Editing a minibinder against an M67 family metallopeptidase

The target, an M67 family metallopeptidase from Chloroflexota: MSNHGGQLIVPAAMQAEIIAHARAGWPEEVCGILRGRDGIVTGLLPATNVAADRRFNYTVDPTILLRQFDFEEAGEEMIAIYHSHPSSPAYPSATDARQATYPDAVYLICSLQQTQAPVLRGFRLHTLPYDGAASDFPLHPVRGRDDFWAYQHPEPDAFYLLRLNLPEAGFRWLQVRIAEVTLRSS

The starting binder, 68 residues long: RRRRKRRKRRFKAFLKQLMINASEFFSSSDDDDDFDEDEFDEFVGSLPDYYSPAIINRMKEIWEAIKK

A model of the two together, with the target as the first chain:
């Protein structure tokens, strides 16, 4: 456990709500956002997943996602975003890493890989430019995507290396660093 | 003022998410570059049908509040 992303308090009832949502939506991915402040979740907003292929991807309904700009009236923010993995572990995929644009939020992932034993984990994802010209990491195509290749670097220094295919036949390189967040229920 | 900078950063993250979902690959090394009014209007006009007029108007409200 080399990357430390801090802690997040998600009340037990809300953790149960996330799991129930994931079960109700199986075998598709579900998603939503959480409001809160100072590391404490105070509200859960489930959303419709509007992705084209909801079995392998999620896109939070913009009606719900735009609600984050209303949280400020209560001194709160979108403190976390959640989605489910119907058949994979509770860990960010290459697609999750590519699509993470909120470094200040915790990404909660609920895995139903074992449907009788759901797993909920949280992560911070931080995207940085990368000088890929000197890289010899083995890149692999990503299932269902032709827009980037990825390499998953294992713990203890977990990250994804992404090589994006640009329209003019060039490449853009990104590193997405992964730091697990300790979830508490208090 | 810190609130406005945070809101601006979050709205940029929201727009970046929409661009990624639309498979747009702007390779700017400066992710802090702002849309101009024409770019914002063009992008908003290209959004999928599930972006209702109410959603579009809300996005425009946030845009106007942060661009000053």
């Amino acid at each position: 456990m080399s990357n430390h992303g801090g802690q997040l308090i998600v009340p037990a009832a809300m953790q149960a709500e996330i799991i129930a949502h994931a079960r109700a939506g199986w075998p598709e991915e579900v998603c939503g956002i959480l409001r809160g402040r100072d590391g404490i979740v105070t509200g859960l907003l489930p959303a419709t997943n509007v992705a084209a292929d909801r079995r392998f991807n999620y896109t939070v309904d913009p009606t719900i996602l735009l609600r984050q700009f209303d949280f400020e009236e209560a001194g709160e923010e979108m403190i976390a975003i959640y989605h489910s993995h119907p058949s994979s572990p509770a860990y960010p995929s290459a697609t999750d890493a590519r699509q993470a644009t909120y470094p200040d939020a915790v990404y909660l992932i609920c895995s139903l890989q074992q449907t009788q034993a759901p797993v909920l984990r949280g992560f911070r994802l931080h995207t940085l430019p990368y000088d890929g010209a000197a890289s010899d990491f083995p890149l692999h195509p990503v299932r269902g995507r032709d827009d980037f290749w990825a390499y998953q670097h294992p713990e203890p220094d977990a990250f994804y290396l992404l090589r994006l295919n640009l329209p003019e036949a060039g490449f853009r390189w990104l590193q997405v660093r992964i730091a697990e967040v300790t979830l508490r229920s208090s | 003022r810190r609130r406005r900078k945070r809101r601006k950063r979050r709205f940029k993250a929201f727009l970046k998410q929409l661009m990624i979902n639309a498979s747009e690959f702007f390779s700017s090394s400066d992710d802090d570059d702002d849309f101009d009014e024409d770019e914002f209007d063009e992008f908003v006009g290209s959004l999928p049908d599930y972006y209702s007029p109410a959603i579009i108007n809300r996005m425009k409200e946030i845009w106007e509040a942060i661009k000053k």

The site centres on a helical stretch of the target that displays hydrophobic P62, L65, L66 and F69 beside acidic D70 and E72. It continues over R98, Q99 and a loop from T101 to D104, and reaches R172 on a strand. The binder meets this surface with its first and third helices and the loop residues between them.

Every complex here is a computer model, and every binding outcome is a prediction drawn from such models. Each variant is built on the current lead, which at first is the starting binder.

1. The first variant combines N21D, F25P and S28E. Binder N21, in the first helix, hydrogen-bonds to target Q99. In the following loop, F25 rests on target D147 and S28 makes a backbone hydrogen bond with target R172. With these edits in place, predicted binding is about the same as for the current lead, which stays. D21 now touches target T59, P25 lies against target P167, and E28 only grazes R172. The lost hydrogen bonds seem either minor or offset by the new contacts.

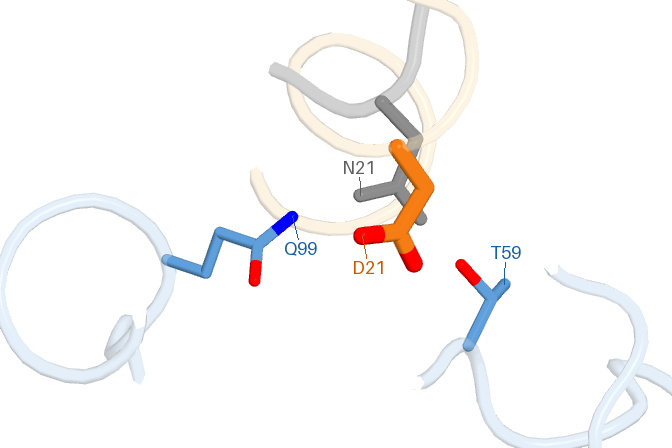
N21D beside target T59 and Q99, with the old side chain in gray, the new one in orange and target residues in blue. Dashes in these pictures mark polar contacts in a single prediction; the text goes by what most predictions agree on, which may be fewer bonds.

2. R10N, Q17M and N21Q all fall in the first helix. Binder R10 lies on target F69 and forms a salt bridge with E77, Q17 hydrogen-bonds to target T101 and the Q99 backbone, and N21 bonds to Q99. Relative to the current lead, predicted binding is essentially unchanged, and the edits are dropped. N10 and M17 still touch F69 and T101 but lose their polar links, while Q21 keeps the Q99 bond and reaches target T59. A new backbone hydrogen bond between binder I20 and target R145 may help compensate.

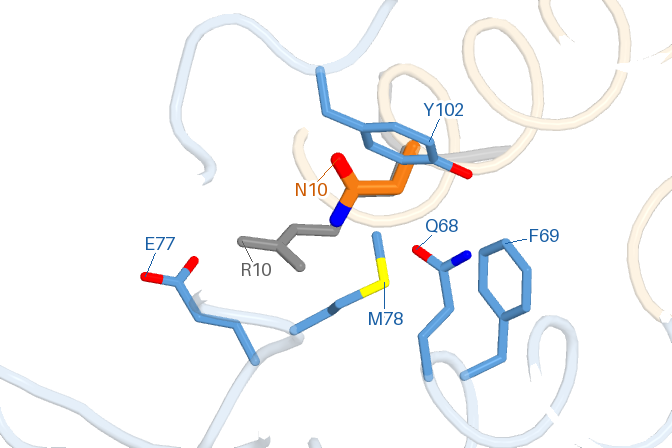
R10N with target Q68, F69, E77, M78 and Y102.

3. Next, R9K joins R10N. The two neighbouring arginines form salt bridges with target D104 and E77, respectively. Think of this pair as neutral for predicted binding, so the lead stands. Lysine preserves the positive charge and the D104 bridge, while N10 again keeps its F69 contact and gives up E77. That second bridge looks dispensable, perhaps because exposed charges are already well served by water.

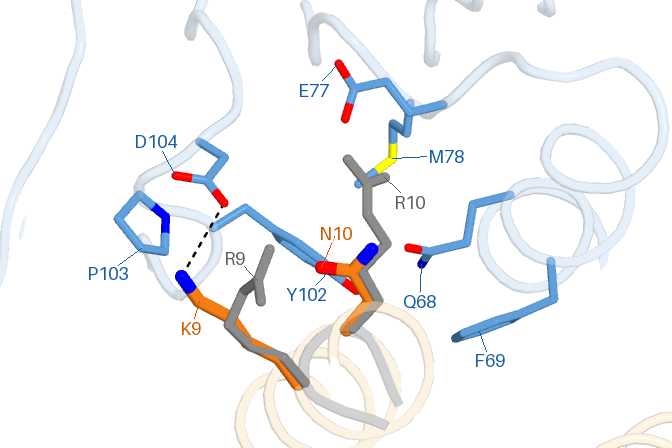
R9K and R10N near target F69, E77, Y102 and D104.

4. This variant carries A13E, F25Y and S28D. Binder A13 sits against target T101 and Y102, with a backbone hydrogen bond to T101, while F25 touches target D147 and S28 bonds to R172. The prediction classes it as affinity-neutral, and it is set aside. E13 keeps the alanine's contacts, Y25 settles on target L166 and P167, and D28 forms a salt bridge with R172. Binder Q17 loses its hydrogen bond to T101, which may cancel any gain.

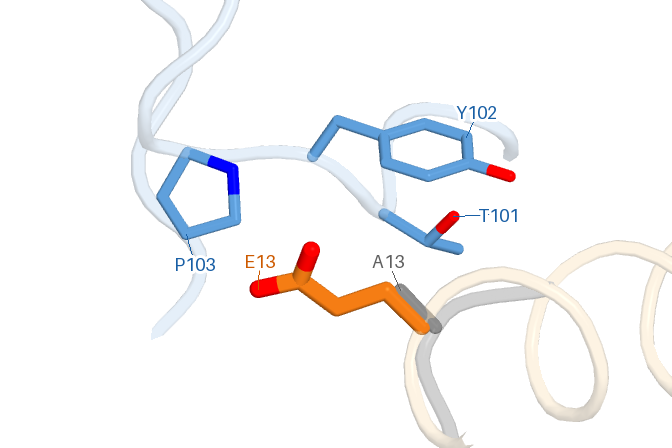
A13E beside target T101, Y102 and P103.

5. R10W, A13W and I20W place tryptophans along the first helix. They replace binder residues that contact target F69 and E77, T101 and Y102, and R98 and Q99, respectively. With all three in place, modelled binding is weaker than for the current lead, which is kept. W10 spreads over target Q68, F69 and E72, but W13 leaves T101 and Y102, and W20 holds only R98. Binder R9, K16 and Q17 also lose contacts. The combined bulk probably stops the helix from seating against the target's loop.

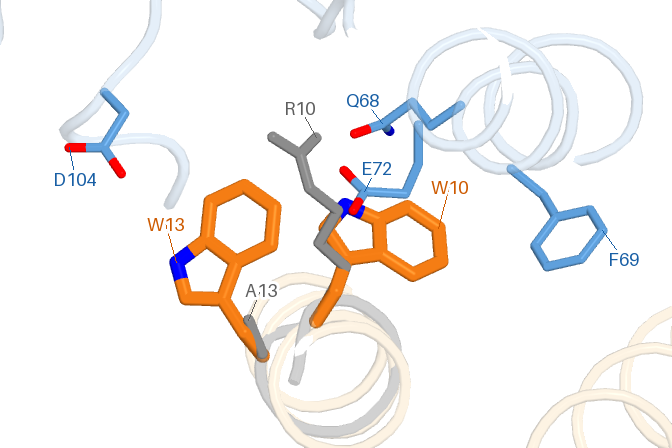
R10W and A13W with target Q68, F69, E72 and D104, the old binder overlaid on the new pose.

6. Now come R7Y, A13S and F25A. Binder R7 lies across target F69 and E72 and forms a salt bridge with the latter, A13 sits against target T101 and Y102, and F25 touches D147. Relative to the current lead, predicted binding improves, and this variant takes over with all three edits. Y7 covers F69 and E72 and hydrogen-bonds to target E73, while binder R6 picks up the E72 bridge. S13 adds a hydrogen bond to the T101 backbone, and A25 only brushes target P167. An aromatic ring beside F69 and a small hydroxyl beside the loop are both plausible gains, though neither is tested alone.

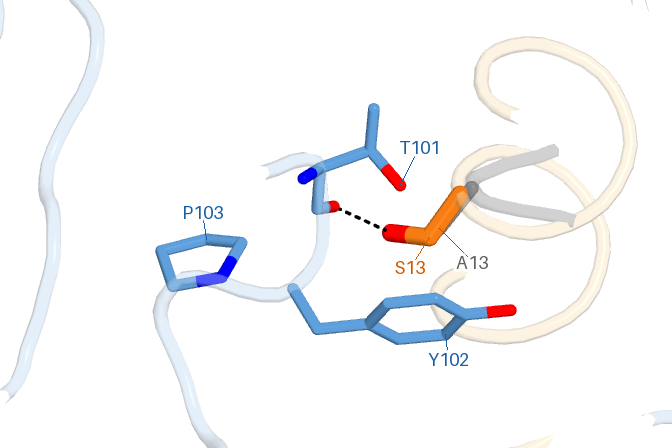
A13S beside target T101, Y102 and P103.

7. F11W is paired with S28D. Binder F11 rests on target F69, and in this lead S28 makes only slight contact with target R172. Think of the pair as a predicted upgrade to binding, and both edits enter the lead. W11 offers F69 a larger ring, and D28 forms a salt bridge with R172. Elsewhere, binder Y50 gains contact with target V50 and P62, while I55 shifts from target L66 to T63. Since S28D also appeared in the neutral fourth variant, the tryptophan is a tempting explanation, but the backgrounds differ.

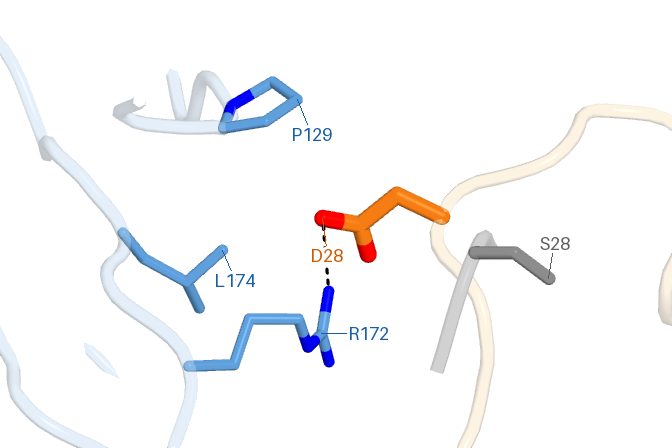
S28D with target P129, R172 and L174.

8. The edits here are R2A, R9K and E24L. Binder R2 and E24 have no lasting contact with the target, and R9 pairs with target D104. The variant is classed as neutral for predicted affinity and is not kept. K9 maintains the salt bridge, and neither A2 nor L24 engages the target, so the interface has little reason to respond.

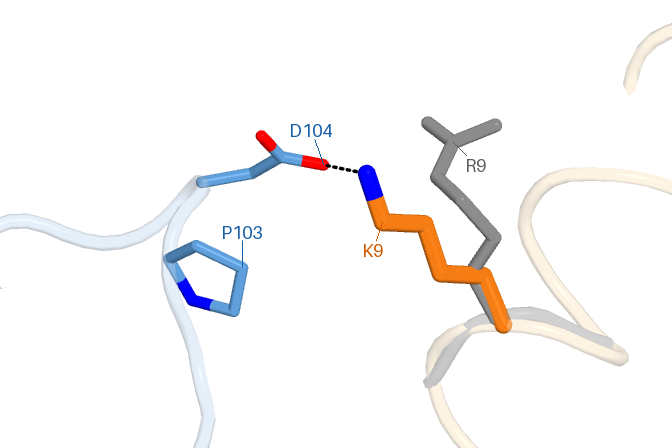
R9K beside target P103 and D104.

9. K16L and D28F swap charged side chains for hydrophobic ones. Binder K16 leans on target T101, and D28 pairs with target R172. With both edits in place, expected binding roughly matches the current lead, which remains. L16 still touches T101, suggesting that this contact needs only the carbon part of lysine. F28 trades the salt bridge for contact with target T127, so an acid is apparently not essential here.

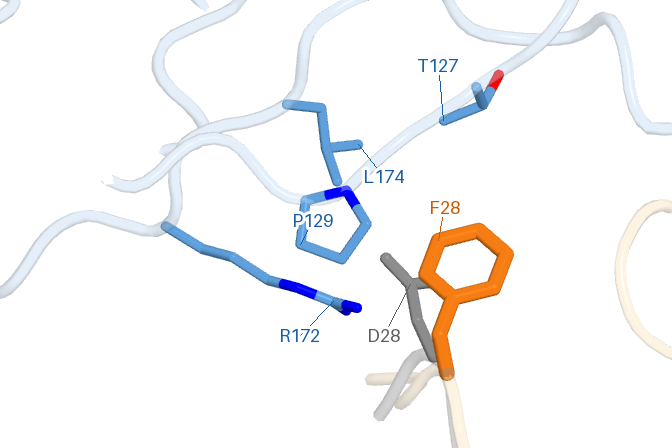
D28F among target T127, P129, R172 and L174.

10. A25V in the loop accompanies I55R and I62F in the third helix. Binder A25 skims target P167, I55 sits on target P62 and T63, and I62 meets target F69. Relative to the current lead, predicted binding deteriorates sharply, and the edits are discarded. V25 touches target L166. R55 leaves P62, instead touching L66 and bonding to the T63 backbone, while F62 has no stable target contact. A long charged chain and a bulky ring may both fit poorly where compact isoleucines lay, though their effects cannot be separated.

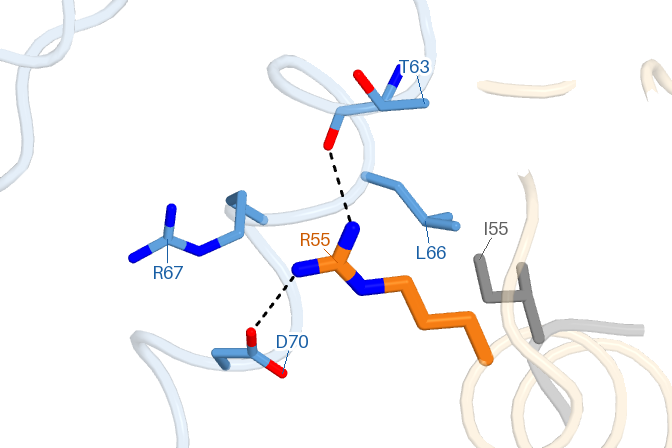
I55R with target T63, L66, R67 and D70, the old binder overlaid on the new pose.

11. This variant has R9K, D28E and A65E. Binder R9 and D28 pair with target D104 and R172, while A65, in the third helix, has no consistent target contact. Think of the set as neutral for modelled binding, leaving the lead in place. K9 keeps its bridge and E65 stays clear of the target. The longer E28 pairs with target R98 and touches L174, apparently a fair exchange for R172.

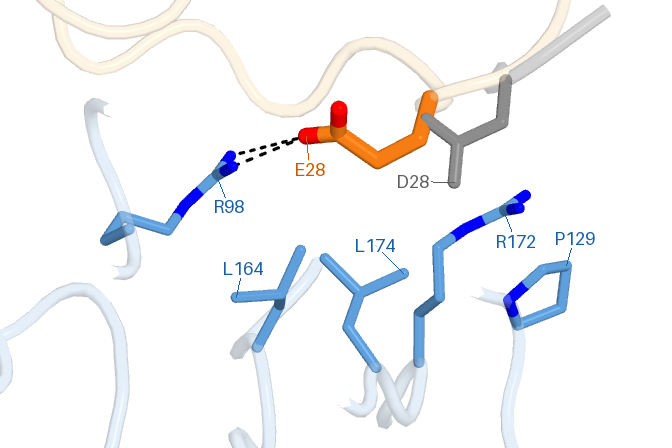
D28E among target R98, R172 and L174.

12. R9K and D28E return, this time with I62T. The original binder residues contact target D104, R172 and F69, respectively. The prediction classes this variant as strongly affinity-reducing, and the lead is retained. K9 holds its bridge, but T62 and E28 both lose touch with the target, and binder Y50 and M59 come off target P62 and L66. Because the other two edits were tolerated in the previous variant, I62T is the likely cause. Threonine is branched like isoleucine but shorter and polar, probably a poor partner for the F69 ring.

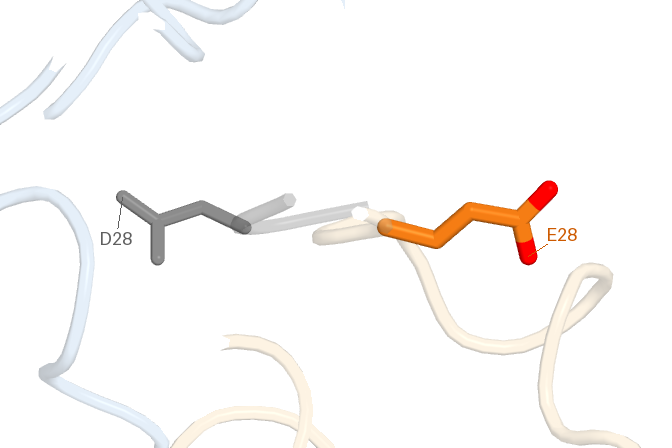
D28E with the old binder overlaid on the new pose and no target residue near enough to draw.

13. Next are R3H, R9K and Y51H. Binder R3 only grazes target E72, R9 pairs with target D104, and Y51, in the loop before the third helix, lies on target P62. With these edits in place, predicted binding is weaker than for the current lead, so none is kept. H3 touches target G75, while K9 and H51 retain their partners. The contacts do not explain the decline, although histidine may cover the proline less well than tyrosine does.

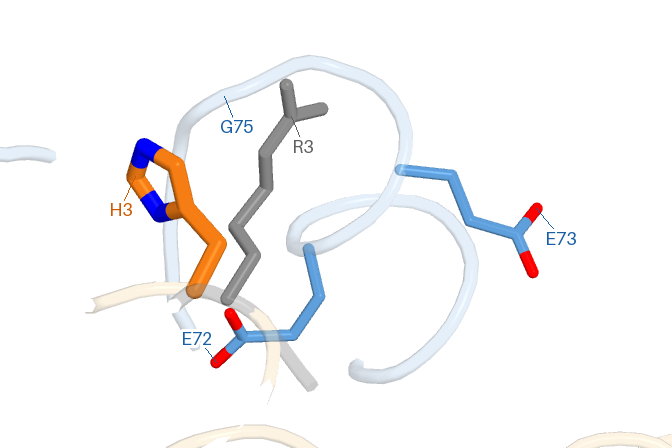
R3H near target E72, E73 and G75.

14. F26Y comes with I55K. Binder F26 makes a backbone hydrogen bond with target R172, and I55 rests on target P62 and T63. Relative to the current lead, computed binding falls steeply, and the pair is dropped. Y26 no longer holds the target, K55 keeps only T63, and binder R58 slips off target L66. As with arginine, a positive charge at position 55 coincides with losing P62. That suggests a need for a hydrophobic side chain, though F26Y may contribute.

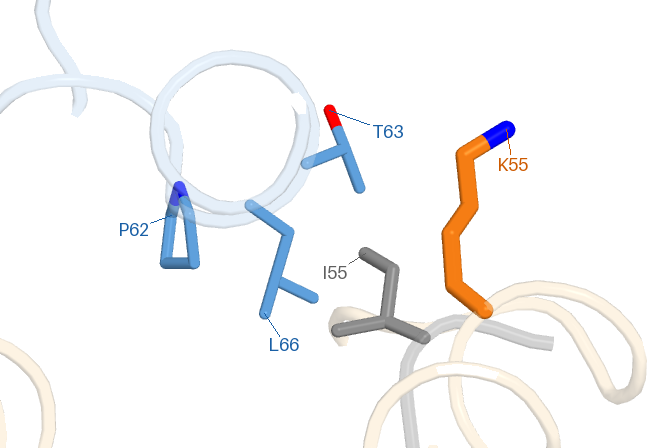
I55K beside target P62, T63 and L66.

15. R9K is combined with F26L. Binder R9 pairs with target D104, and F26 has its backbone bond with target R172. Think of these edits as neutral for predicted binding, so the lead is unchanged. K9 keeps the bridge, while L26 loses the hydrogen bond and just brushes target R98 and R172. That bond seems expendable, which points further toward I55K in the previous variant.

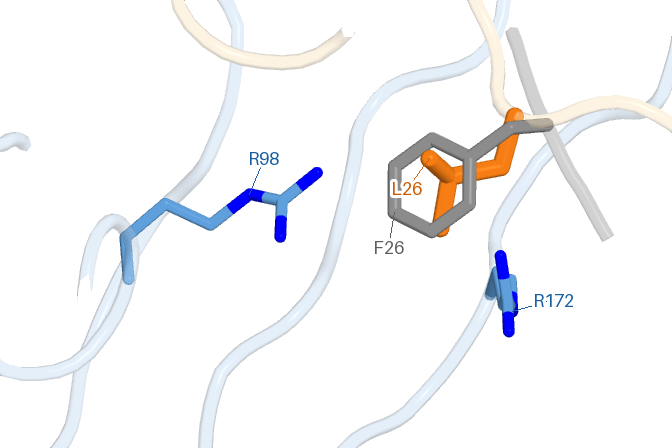
F26L beside target R98 and R172.

The best design overall is the seventh variant, which carries R7Y, F11W, A13S, F25A and S28D. It is predicted to bind better than the starting binder, and its interface is modelled with confidence.

Its sequence: RRRRKRYKRRWKSFLKQLMINASEAFSDSDDDDDFDEDEFDEFVGSLPDYYSPAIINRMKEIWEAIKK

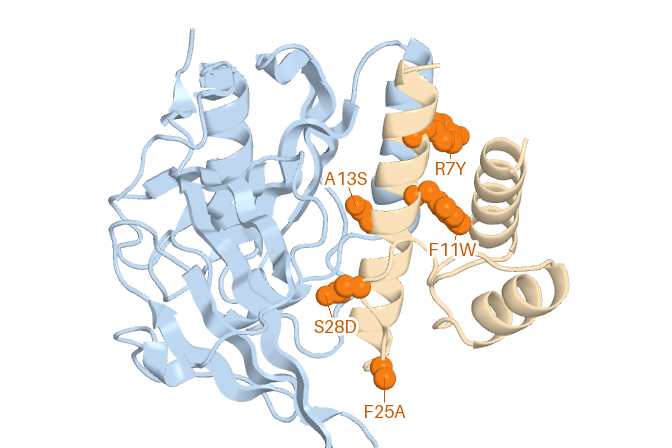
The final complex, with the target in pale blue, the binder in pale orange and the side chains that differ from the start as orange spheres.

The predictions favor a binder that covers the target's hydrophobic helical face. Aromatic Y7 and W11 join I62 around target F69, binder F14 and M59 meet target L66, and binder Y50, Y51 and I55 gather at target P62. Isoleucine is the preferred choice at binder positions 55 and 62. Lysine or arginine at 55, and threonine or phenylalanine at 62, appear only in variants with large predicted losses. Tyrosine is the safer choice at 51.

Along the target's T101 loop, the models favor serine at binder position 13, where it can hydrogen-bond to the backbone, although alanine and glutamate also fit. Loading positions 10, 13 and 20 with tryptophan together is best avoided. The edges are more forgiving: arginine or lysine at binder position 9 pairs with target D104, and positions 25 and 28 accept varied side chains with little predicted cost.